# Designing a minibinder for an AcrR family transcriptional regulator

The target, an AcrR family transcriptional regulator from Pseudomonadota: MEEVAKRAKVGIGTLYRRFATREALLAATSNERFMAVATTSRARAVNLEPGDALRQFLEELAENTSVYHSLAASLGTVIQHGTPGCTAITAEGQRLLQCAQEAGIVRPDASFDDIICVVSAIAIAVEKSSAPTVRIAHLVDLLLDGMRVR

The starting binder: SESLEERLMRKKIEARELFKRLQRLLSKPGPLSPEDEEEIDRLMDELLEIYKEMDELEEKIEKEEDEDEDED

Predicted starting complex, target first:
């Protein structure tokens, strides 16, 4: 006799209730963008030392977050959702941060939440910039200088 | 006239189409144009309003089902 688990009740919540907030909807609709950032970062990192891998991930995340003002302004809340893209960004960012800390490059008390907060601020700052890629690179460099082991 | 269930189904179809458009815009490679940002603003607002209406419709349907069962 199969005691069929009520799998339909697990994970069958209506999609619209899962998107009842602006941030949840942003997480869902940005899923492919976040997945691309995470997968490109994982592939890139095999050829980079930990500090460069982290820097380029943060630059790409800031750039992809700055594309839409509401996403930039609420990144910290958006990233906490359980979509595959948000999960992938969180896992990759935490992995890269840990690698940079283990390599002695980034101070051990820096948290992923701190980094996301600053990435959100950078994305807001460059949202209307005429040269956002250059500005993002500079701001991320300043952030990482401030997070170095000293 | 349109039943509550028919209205809910129509809203679900509309929401799904708007969600796909929004998802496509937010998945584009490279920077979004100001026109795309304005469209995303509009779609976000419209979609969230439709989701609110769908919640209200579902609550009305559930309430009417409960009242019908208790009328004996």
């Amino acid at each position: 006799m199969e005691e069929v688990a009520k799998r339909a009740k697990v994970g069958i919540g209506t999609l619209y209730r899962r998107f009842a907030t602006r941030e949840a909807l942003l997480a869902a609709t940005s899923n492919e963008r976040f997945m691309a950032v995470a997968t490109t970062s994982r592939a890139r990192a095999v050829n980079l030392e930990p500090g460069d891998a982290l820097r380029q991930f943060l630059e790409e995340l800031a750039e992809n977050t700055s594309v839409y003002h509401s996403l930039a302004a609420s990144l910290g809340t958006v990233i906490q959702h359980g979509t595959p893209g948000c999960t992938a960004i969180t896992a990759e960012g935490q992995r890269l941060l840990q690698c940079a800390q283990e390599a002695g490059i980034v101070r051990p008390d820096a948290s992923f939440d701190d980094i996301i907060c600053v990435v959100s601020a950078i994305a807001i700052a460059v949202e209307k910039s005429s040269a956002p890629t250059v500005r993002i690179a500079h701001l991320v460099d300043l952030l990482l200088d401030g997070m170095r082991v000293r | 006239s349109e039943s509550l269930e028919e209205r809910l189904m129509r809203k679900k179809i509309e929401a799904r189409e708007l969600f796909k458009r929004l998802q496509r815009l937010l998945s584009k490679p490279g920077p979004l144009s100001p026109e795309d940002e304005e469209e995303i603003d509009r779609l976000m607002d419209e979609l969230l309003e439709i989701y609110k209406e769908m919640d209200e419709l579902e609550e009305k349907i559930e309430k009417e089902e409960d009242e019908d069962e208790d009328e004996d």

All structures and outcomes here come from computation, and none from experiment.

## Candidate 1

Q: The starting binder is the first reference. Its Ile40 packs against target Tyr68, while its Glu65 has no lasting target contact. What follows from Ile40 to Val with Glu65 to Arg?

A: Predicted affinity rises, and this becomes the reference. Val40 still meets Tyr68, and Arg65 makes no lasting contact. Binder Asp55 switches its salt bridge from target Arg17 to Arg18, which binder Glu58 also engages. That pairing may help, but neither mutation can be credited alone.

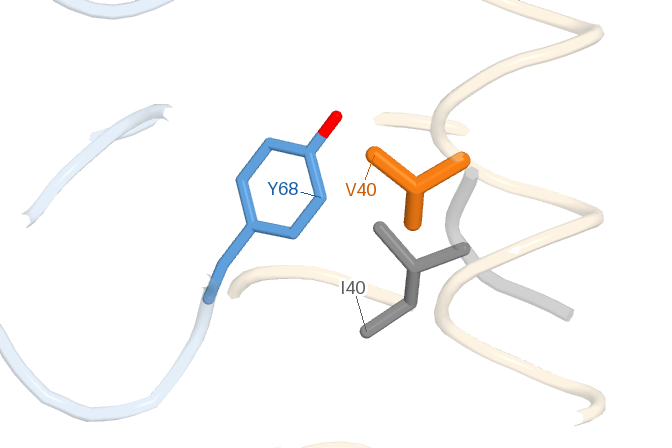
Ile40 to Val beside target Tyr68, with the old side chain gray, the new one orange and target residues blue. Only one of the repeated predictions is pictured each time, with dashes for its possible hydrogen bonds; the text counts only contacts that most of the models share.

## Candidate 2

Q: Lys12, in the binder's first helix, rests on target Tyr16 near Arg18. How does Lys12 to Ala fare?

A: It is a better predicted binder and becomes the reference. Alanine keeps the Tyr16 contact, and losing a positive charge beside Arg18 probably relieves repulsion.

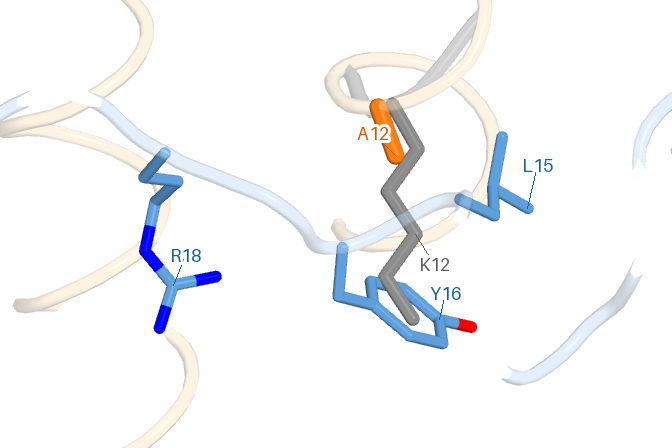
Lys12 to Ala, with target Leu15, Tyr16 and Arg18.

## Candidate 3

Q: Asp41, in the binder's second helix, hydrogen-bonds to target Tyr68. What does Asp41 to Tyr do?

A: Predicted affinity falls sharply, so the reference stays. The new ring lies against Tyr68, but the hydrogen bond is gone, and packing apparently cannot replace it.

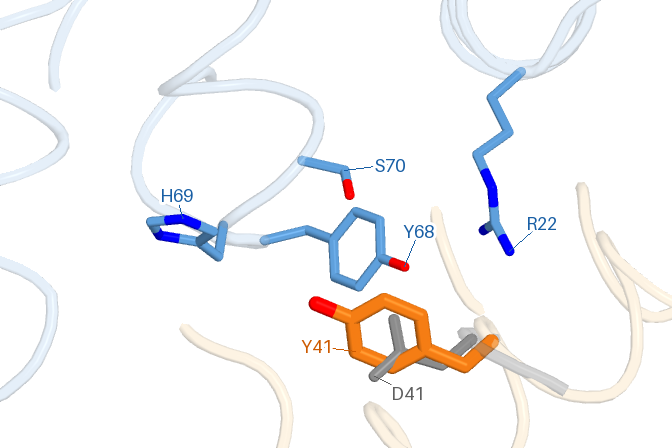
Asp41 to Tyr, with target Arg22, Tyr68 and His69.

## Candidate 4

Q: In the second helix, binder Met44 touches target Arg22, Leu25 and Leu26, while binder Glu62 has no stable contact. What comes of Met44 to Val with Glu62 to Phe?

A: Predicted affinity is about the same, and neither is kept. The shorter valine loses Leu26 but holds Arg22 and Leu25, which may suffice. Phe62 finds no steady partner.

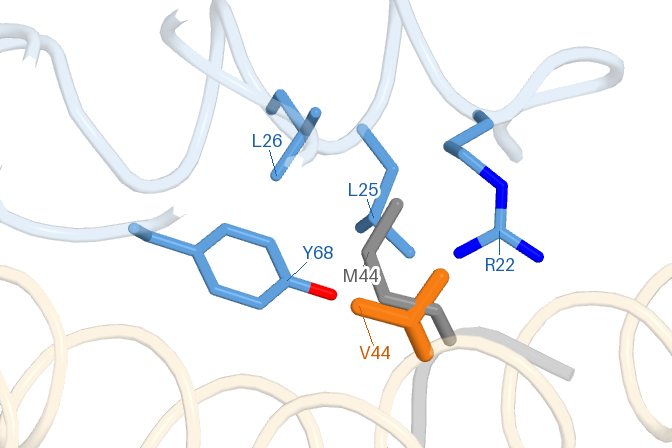
Met44 to Val, with target Arg22, Leu25 and Leu26.

## Candidate 5

Q: Gly30, in the binder's loop, grazes target Val67. In its second helix, Leu47 packs against target Leu25 and Asp70 has no lasting contact. What about Gly30 to Pro, Leu47 to Ser and Asp70 to Glu?

A: This candidate is superior by the score, and all three mutations enter the reference. Pro30 settles against target Glu63 and Val67, Ser47 only brushes Leu25, and Glu70 remains unengaged. Binder Leu32 gains packing with Val67, and binder Glu37 bonds to the backbone of target His69. Proline may stiffen the loop in a useful shape, though its effect is not isolated.

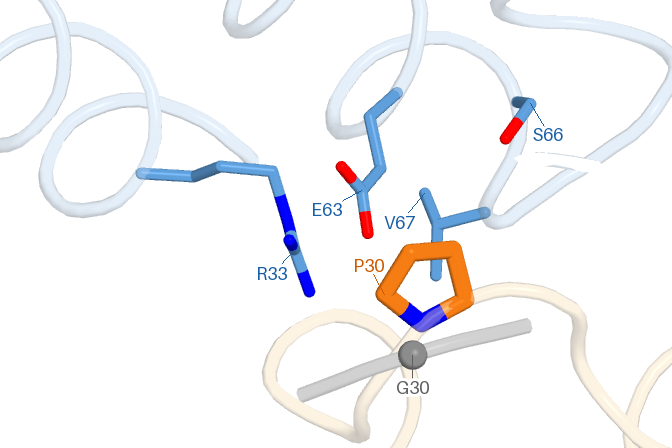
Gly30 to Pro, with target Glu63 and Val67.

## Candidate 6

Q: Binder Leu22, in the first helix, contacts target Leu25 and Thr29, and loop residue Pro29 skims target Val67. What happens with Leu22 to Gln and Pro29 to Asp?

A: Predicted affinity hardly moves, and the reference stands. Gln22 makes only glancing contact and Asp29 none that lasts, suggesting that neither original contact is essential.

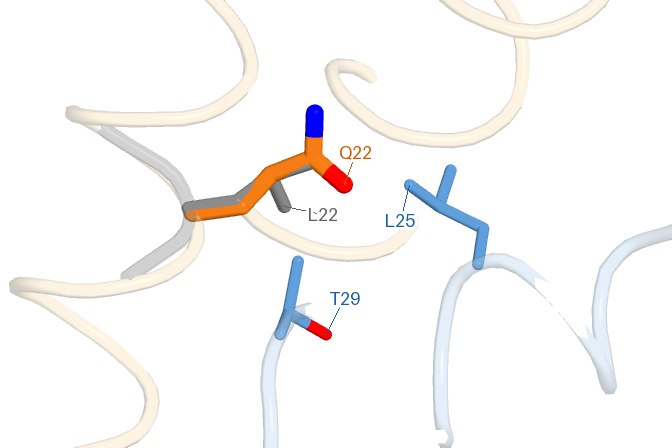
Leu22 to Gln, with target Leu25 and Thr29.

## Candidate 7

Q: Arg16, in the binder's first helix, just reaches target Leu15. What is the effect of Arg16 to Tyr?

A: By the model, it is about as likely to bind, and is not kept. The ring packs against target Val10, Thr14 and Leu15, but binder Glu37 loses contacts with target His69, and binder Gln23 with target Thr29. Gains and losses may cancel.

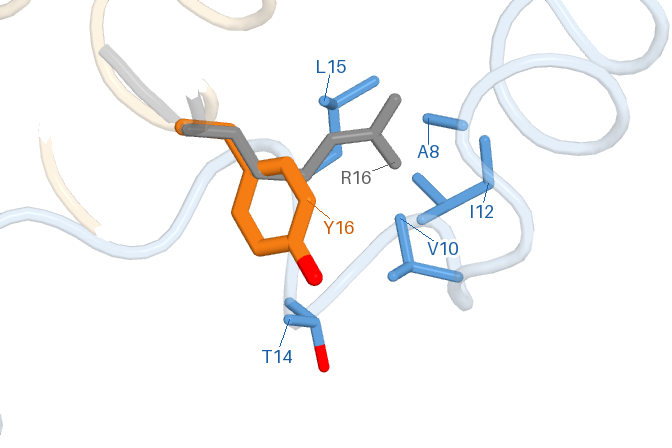
Arg16 to Tyr, with target Val10, Thr14 and Leu15.

## Candidate 8

Q: Along the second helix, binder Asp45 forms a salt bridge with target Arg22, and binder Asp55 with target Arg18. How do Asp45 to Glu and Asp55 to Leu fare together?

A: The result is a poorer predicted binder, and both are dropped. Glu45 keeps its charge but holds no steady contact, while Leu55 lies against target Tyr16 and Arg17. The lost salt bridges are the likely cause, in unknown proportions.

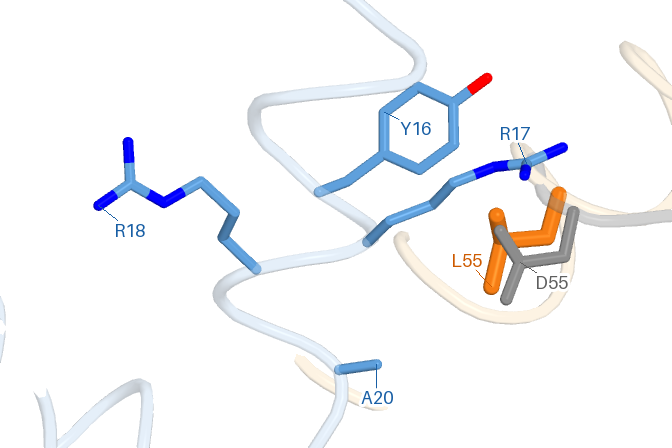
Asp55 to Leu, with target Tyr16, Arg17 and Arg18.

## Candidate 9

Q: Binder Leu32 packs against target Val67 and Tyr68, sharing a backbone hydrogen bond with Val67. Binder Glu37 touches Tyr68 and bonds to target His69, near target Glu127, and binder Ser47 brushes target Leu25. What follows from Leu32 to Arg, Glu37 to Ser and Ser47 to Tyr?

A: Predicted affinity is much lower, and the reference holds. Arg32 brings positive charge near target Arg33, and Ser37 loses the His69 bonds. Tyr47 reaches target Tyr16, Phe19 and Leu25 and adds hydrogen bonds to the target backbone, but the binder shifts position. Repulsion, lost bonds and added bulk could each contribute.

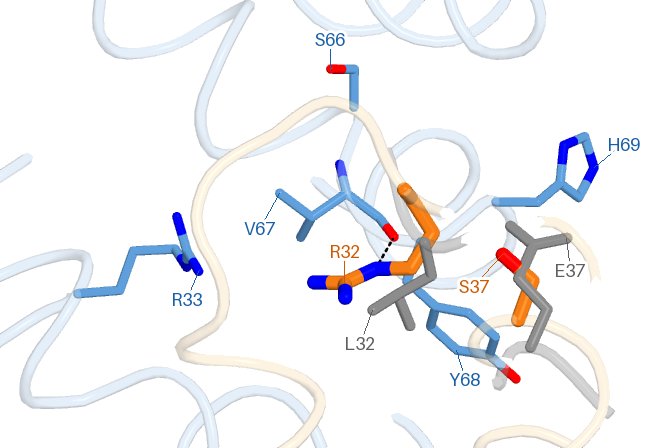
Leu32 to Arg and Glu37 to Ser, with target Arg33, Val67, Tyr68 and His69.

## Candidate 10

Q: Binder Leu22 sits against target Leu25 and Thr29. What does Leu22 to Ile do?

A: The two are roughly level by the score, so leucine stays. Isoleucine keeps Thr29 and loses Leu25. As with glutamine, the position seems tolerant.

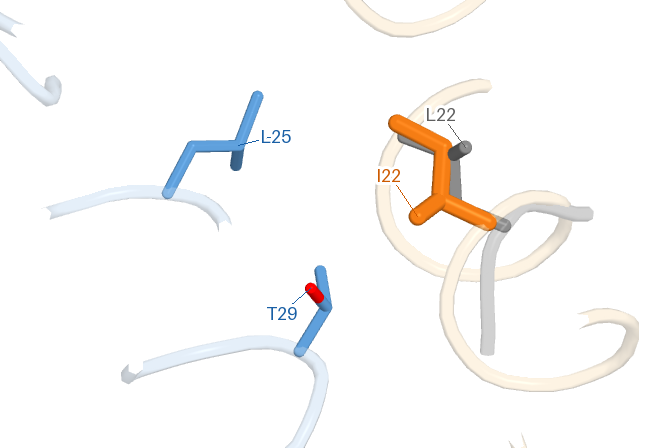
Leu22 to Ile, with target Leu25 and Thr29.

## Candidate 11

Q: Binder Ile13 grazes target Leu15, binder Asp41 bonds to and packs against target Tyr68, and binder Asp55 pairs with target Arg18. What comes of Ile13 to Val, Asp41 to Asn and Asp55 to Gln?

A: Predicted affinity falls, and none is retained. Val13 loses its light contact, Asn41 preserves the Tyr68 interactions, and Gln55 trades the salt bridge for packing against target Tyr16. The binder also moves on the target. The missing salt bridge is a plausible cause, though not isolated here.

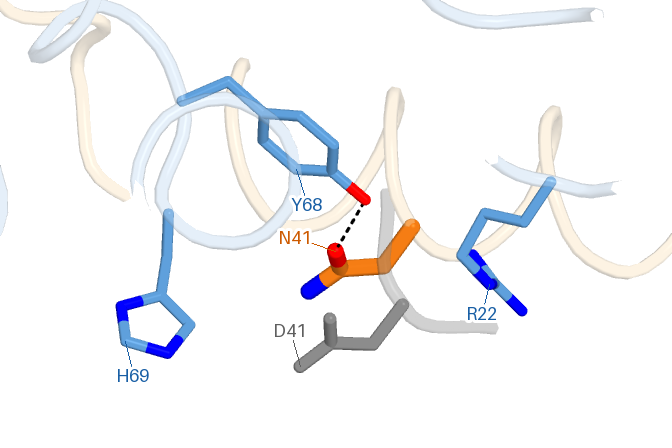
Asp41 to Asn, with target Arg22, Tyr68 and His69.

## Candidate 12

Q: Binder Asp41 hydrogen-bonds to target Tyr68 and packs against it. What happens with Asp41 to Asn alone?

A: Predicted affinity is essentially unchanged, and the reference keeps aspartate. Asparagine maintains both interactions, although binder Glu37 lets go of target His69. Position 41 seems to need the hydrogen bond more than the charge.

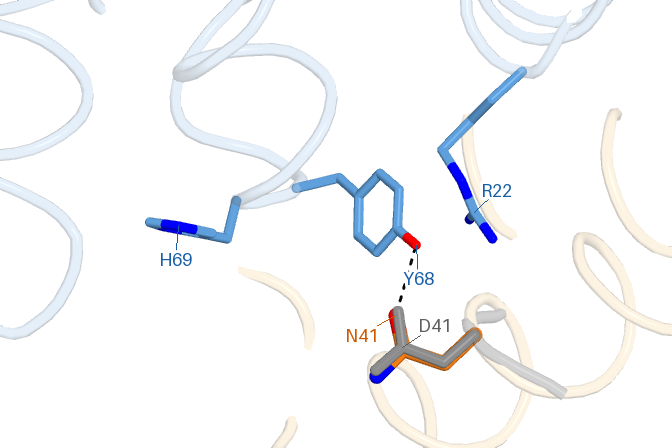
Asp41 to Asn, with target Tyr68 and His69.

## Candidate 13

Q: Starting again from binder Asp41, bonded to target Tyr68, how does Asp41 to Leu fare?

A: The model finds it far less likely to bind, and it is discarded. Leucine only skims target Arg22 and Tyr68. It resembles asparagine in size, but its side chain cannot hydrogen-bond, which probably explains the difference.

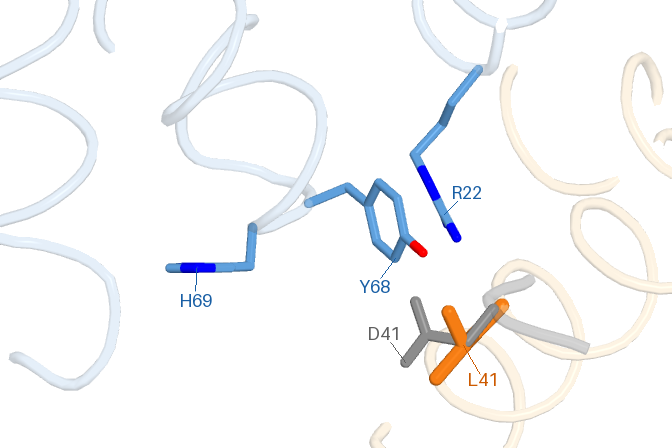
Asp41 to Leu, with target Arg22 and Tyr68.

## Candidate 14

Q: In the first helix, binder Glu6 touches target Met1, while binder Leu26 packs against target Tyr68 and makes a backbone hydrogen bond to target Arg33. What about Glu6 to Asp with Leu26 to Arg?

A: This is a much poorer predicted binder, leaving the reference in place. Asp6 loses Met1. Arg26 touches target Thr29 and Tyr68 and bonds to target Ser30, but the Arg33 bond disappears, as does binder Leu32's hold on target Val67. A long, charged side chain may unsettle the neighbouring loop, although the mutations are not separated.

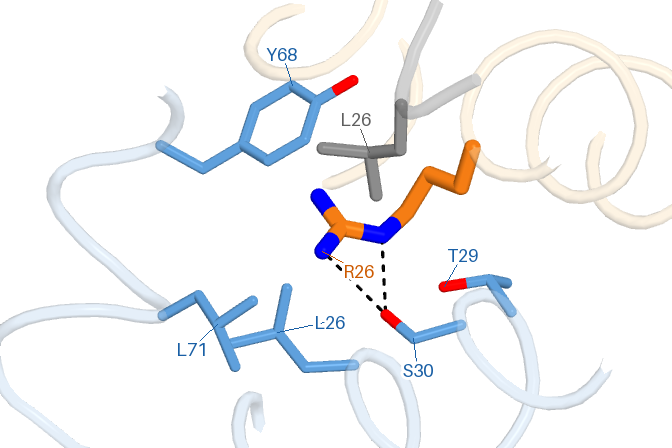
Leu26 to Arg, with target Thr29, Ser30 and Tyr68.

## Candidate 15

Q: Binder Glu6 rests against target Met1. What is the effect of Glu6 to Gln?

A: Predicted affinity stays about level, and glutamate remains. Gln6 also loses Met1, so that contact appears dispensable. This points toward Arg26 as the previous candidate's problem, without proving it.

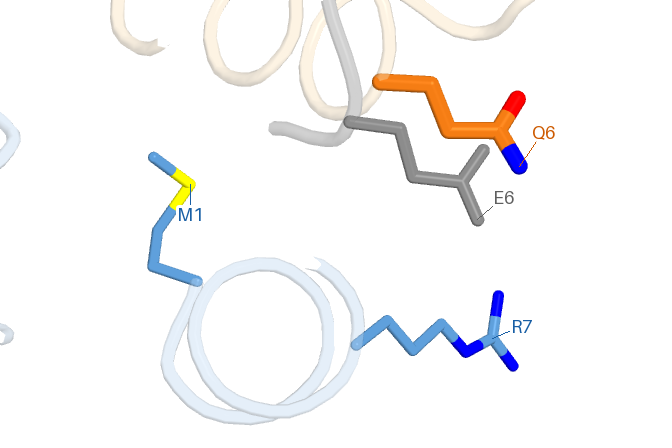
Glu6 to Gln, with target Met1 and Arg7.

## Candidate 16

Q: Binder Ile13 and Arg16 lightly touch target Leu15, and binder Asp41 bonds to target Tyr68. What follows from Ile13 to Phe, Arg16 to Tyr and Asp41 to Val?

A: The candidate is inferior by the score and is set aside. Phe13 packs against target Val4, Ala8 and Leu15, and Tyr16 of the binder against target Ala8, Val10, Thr14 and Leu15. Val41, however, cannot make the Tyr68 hydrogen bond. Given the other results at position 41, that loss probably outweighs the added packing.

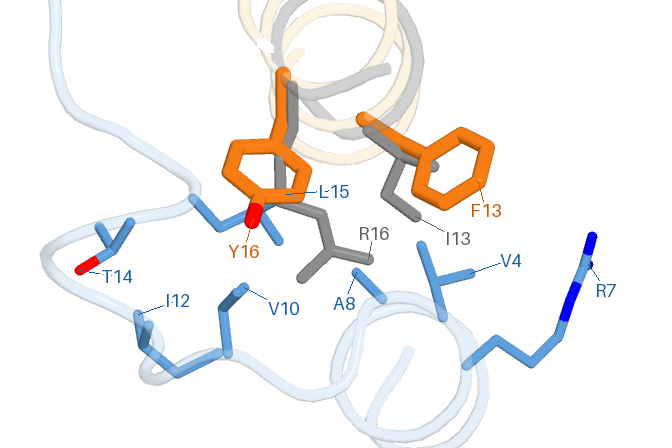
Arg16 to Tyr and Ile13 to Phe, with target Val4, Ala8, Val10, Thr14 and Leu15.

## Candidate 17

Q: Binder Ile13 grazes target Leu15, and binder Pro31 skims target Ser66, Val67 and Glu127. In the second helix, binder Tyr51 lies against target Arg18, Phe19 and Leu25. What comes of Ile13 to Thr, Pro31 to Asp and Tyr51 to Phe?

A: Predicted affinity falls steeply, and none carries forward. Thr13 has no lasting contact, Asp31 just reaches Val67, and Phe51 swaps Arg18 for target Tyr16. The binder shifts, pulling its Leu8 and Ala12 off Tyr16. The contacts do not reveal which mutation is responsible.

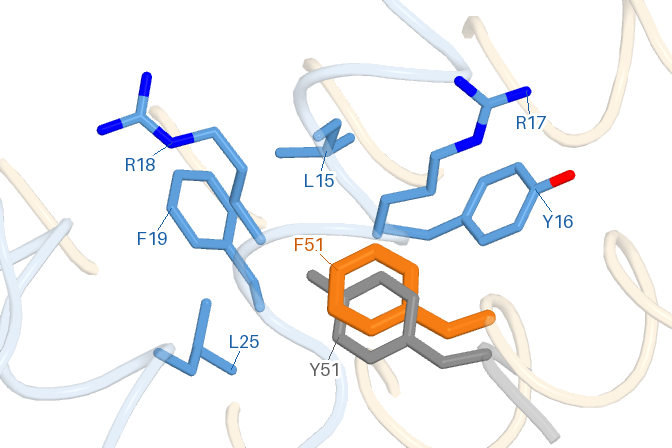
Tyr51 to Phe, with target Tyr16, Arg18, Phe19 and Leu25.

## Candidate 18

Q: Binder Asp55 forms a salt bridge with target Arg18. What does Asp55 to Gln do alone?

A: Predicted affinity is lower, so aspartate stays. Gln55 loses the bridge and only brushes target Tyr16. A new bridge between binder Glu58 and target Arg17 does not appear to compensate. Every candidate that neutralizes position 55 does worse, suggesting that its charge matters.

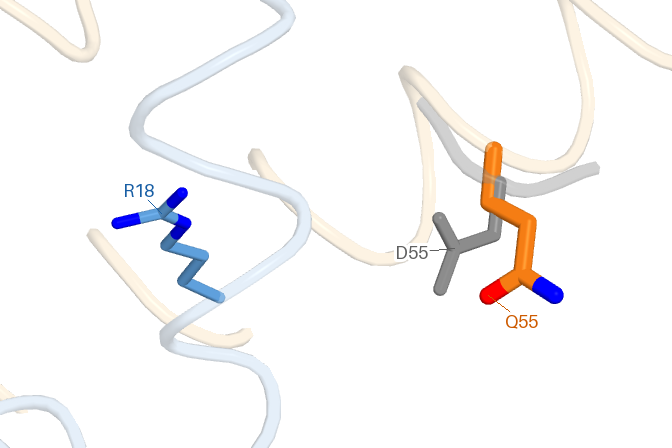
Asp55 to Gln, with target Arg18.

## The final design

The best design is candidate 5, a far better predicted binder than the start, with a confidently modelled interface. It carries Lys12 to Ala, Gly30 to Pro, Ile40 to Val, Leu47 to Ser, Glu65 to Arg and Asp70 to Glu.

Its sequence: SESLEERLMRKAIEARELFKRLQRLLSKPPPLSPEDEEEVDRLMDESLEIYKEMDELEEKIEKERDEDEEED

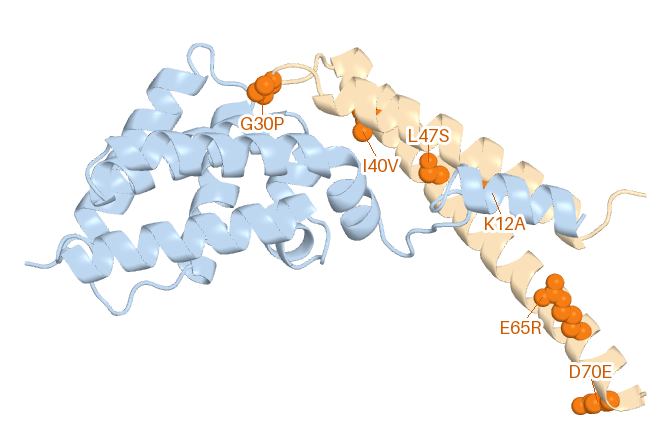
The final complex, with the target pale blue, the binder pale orange and side chains that differ from the start as orange spheres.

## What the target wants

The predictions favor a small hydrogen-bonding side chain, Asp or Asn, at binder position 41, facing target Tyr68. Near target Arg18, they favor aspartate at binder position 55 and alanine over lysine at 12. Binder Glu58 and Asp45 supply further salt bridges, to target Arg18 and Arg22 respectively, though neither is tested alone.

Binder Phe19, Met44, Leu48 and Tyr51 provide largely nonpolar packing around target Leu25. Binder Leu26, Pro30, Leu32 and Val40 do the same around target Val67 and Tyr68, while the binder backbone bonds to target Arg33 and Val67. Support for these residues comes from modelled contacts and combined mutations. Binder positions 6, 16 and 22 tolerate the single substitutions tried.

The predictions argue against hydrophobic or aromatic side chains at binder position 41, a neutral residue at 55 and, less certainly, arginine at 26 or 32. Extra packing alone does not reliably raise predicted affinity, especially when it costs a hydrogen bond or salt bridge.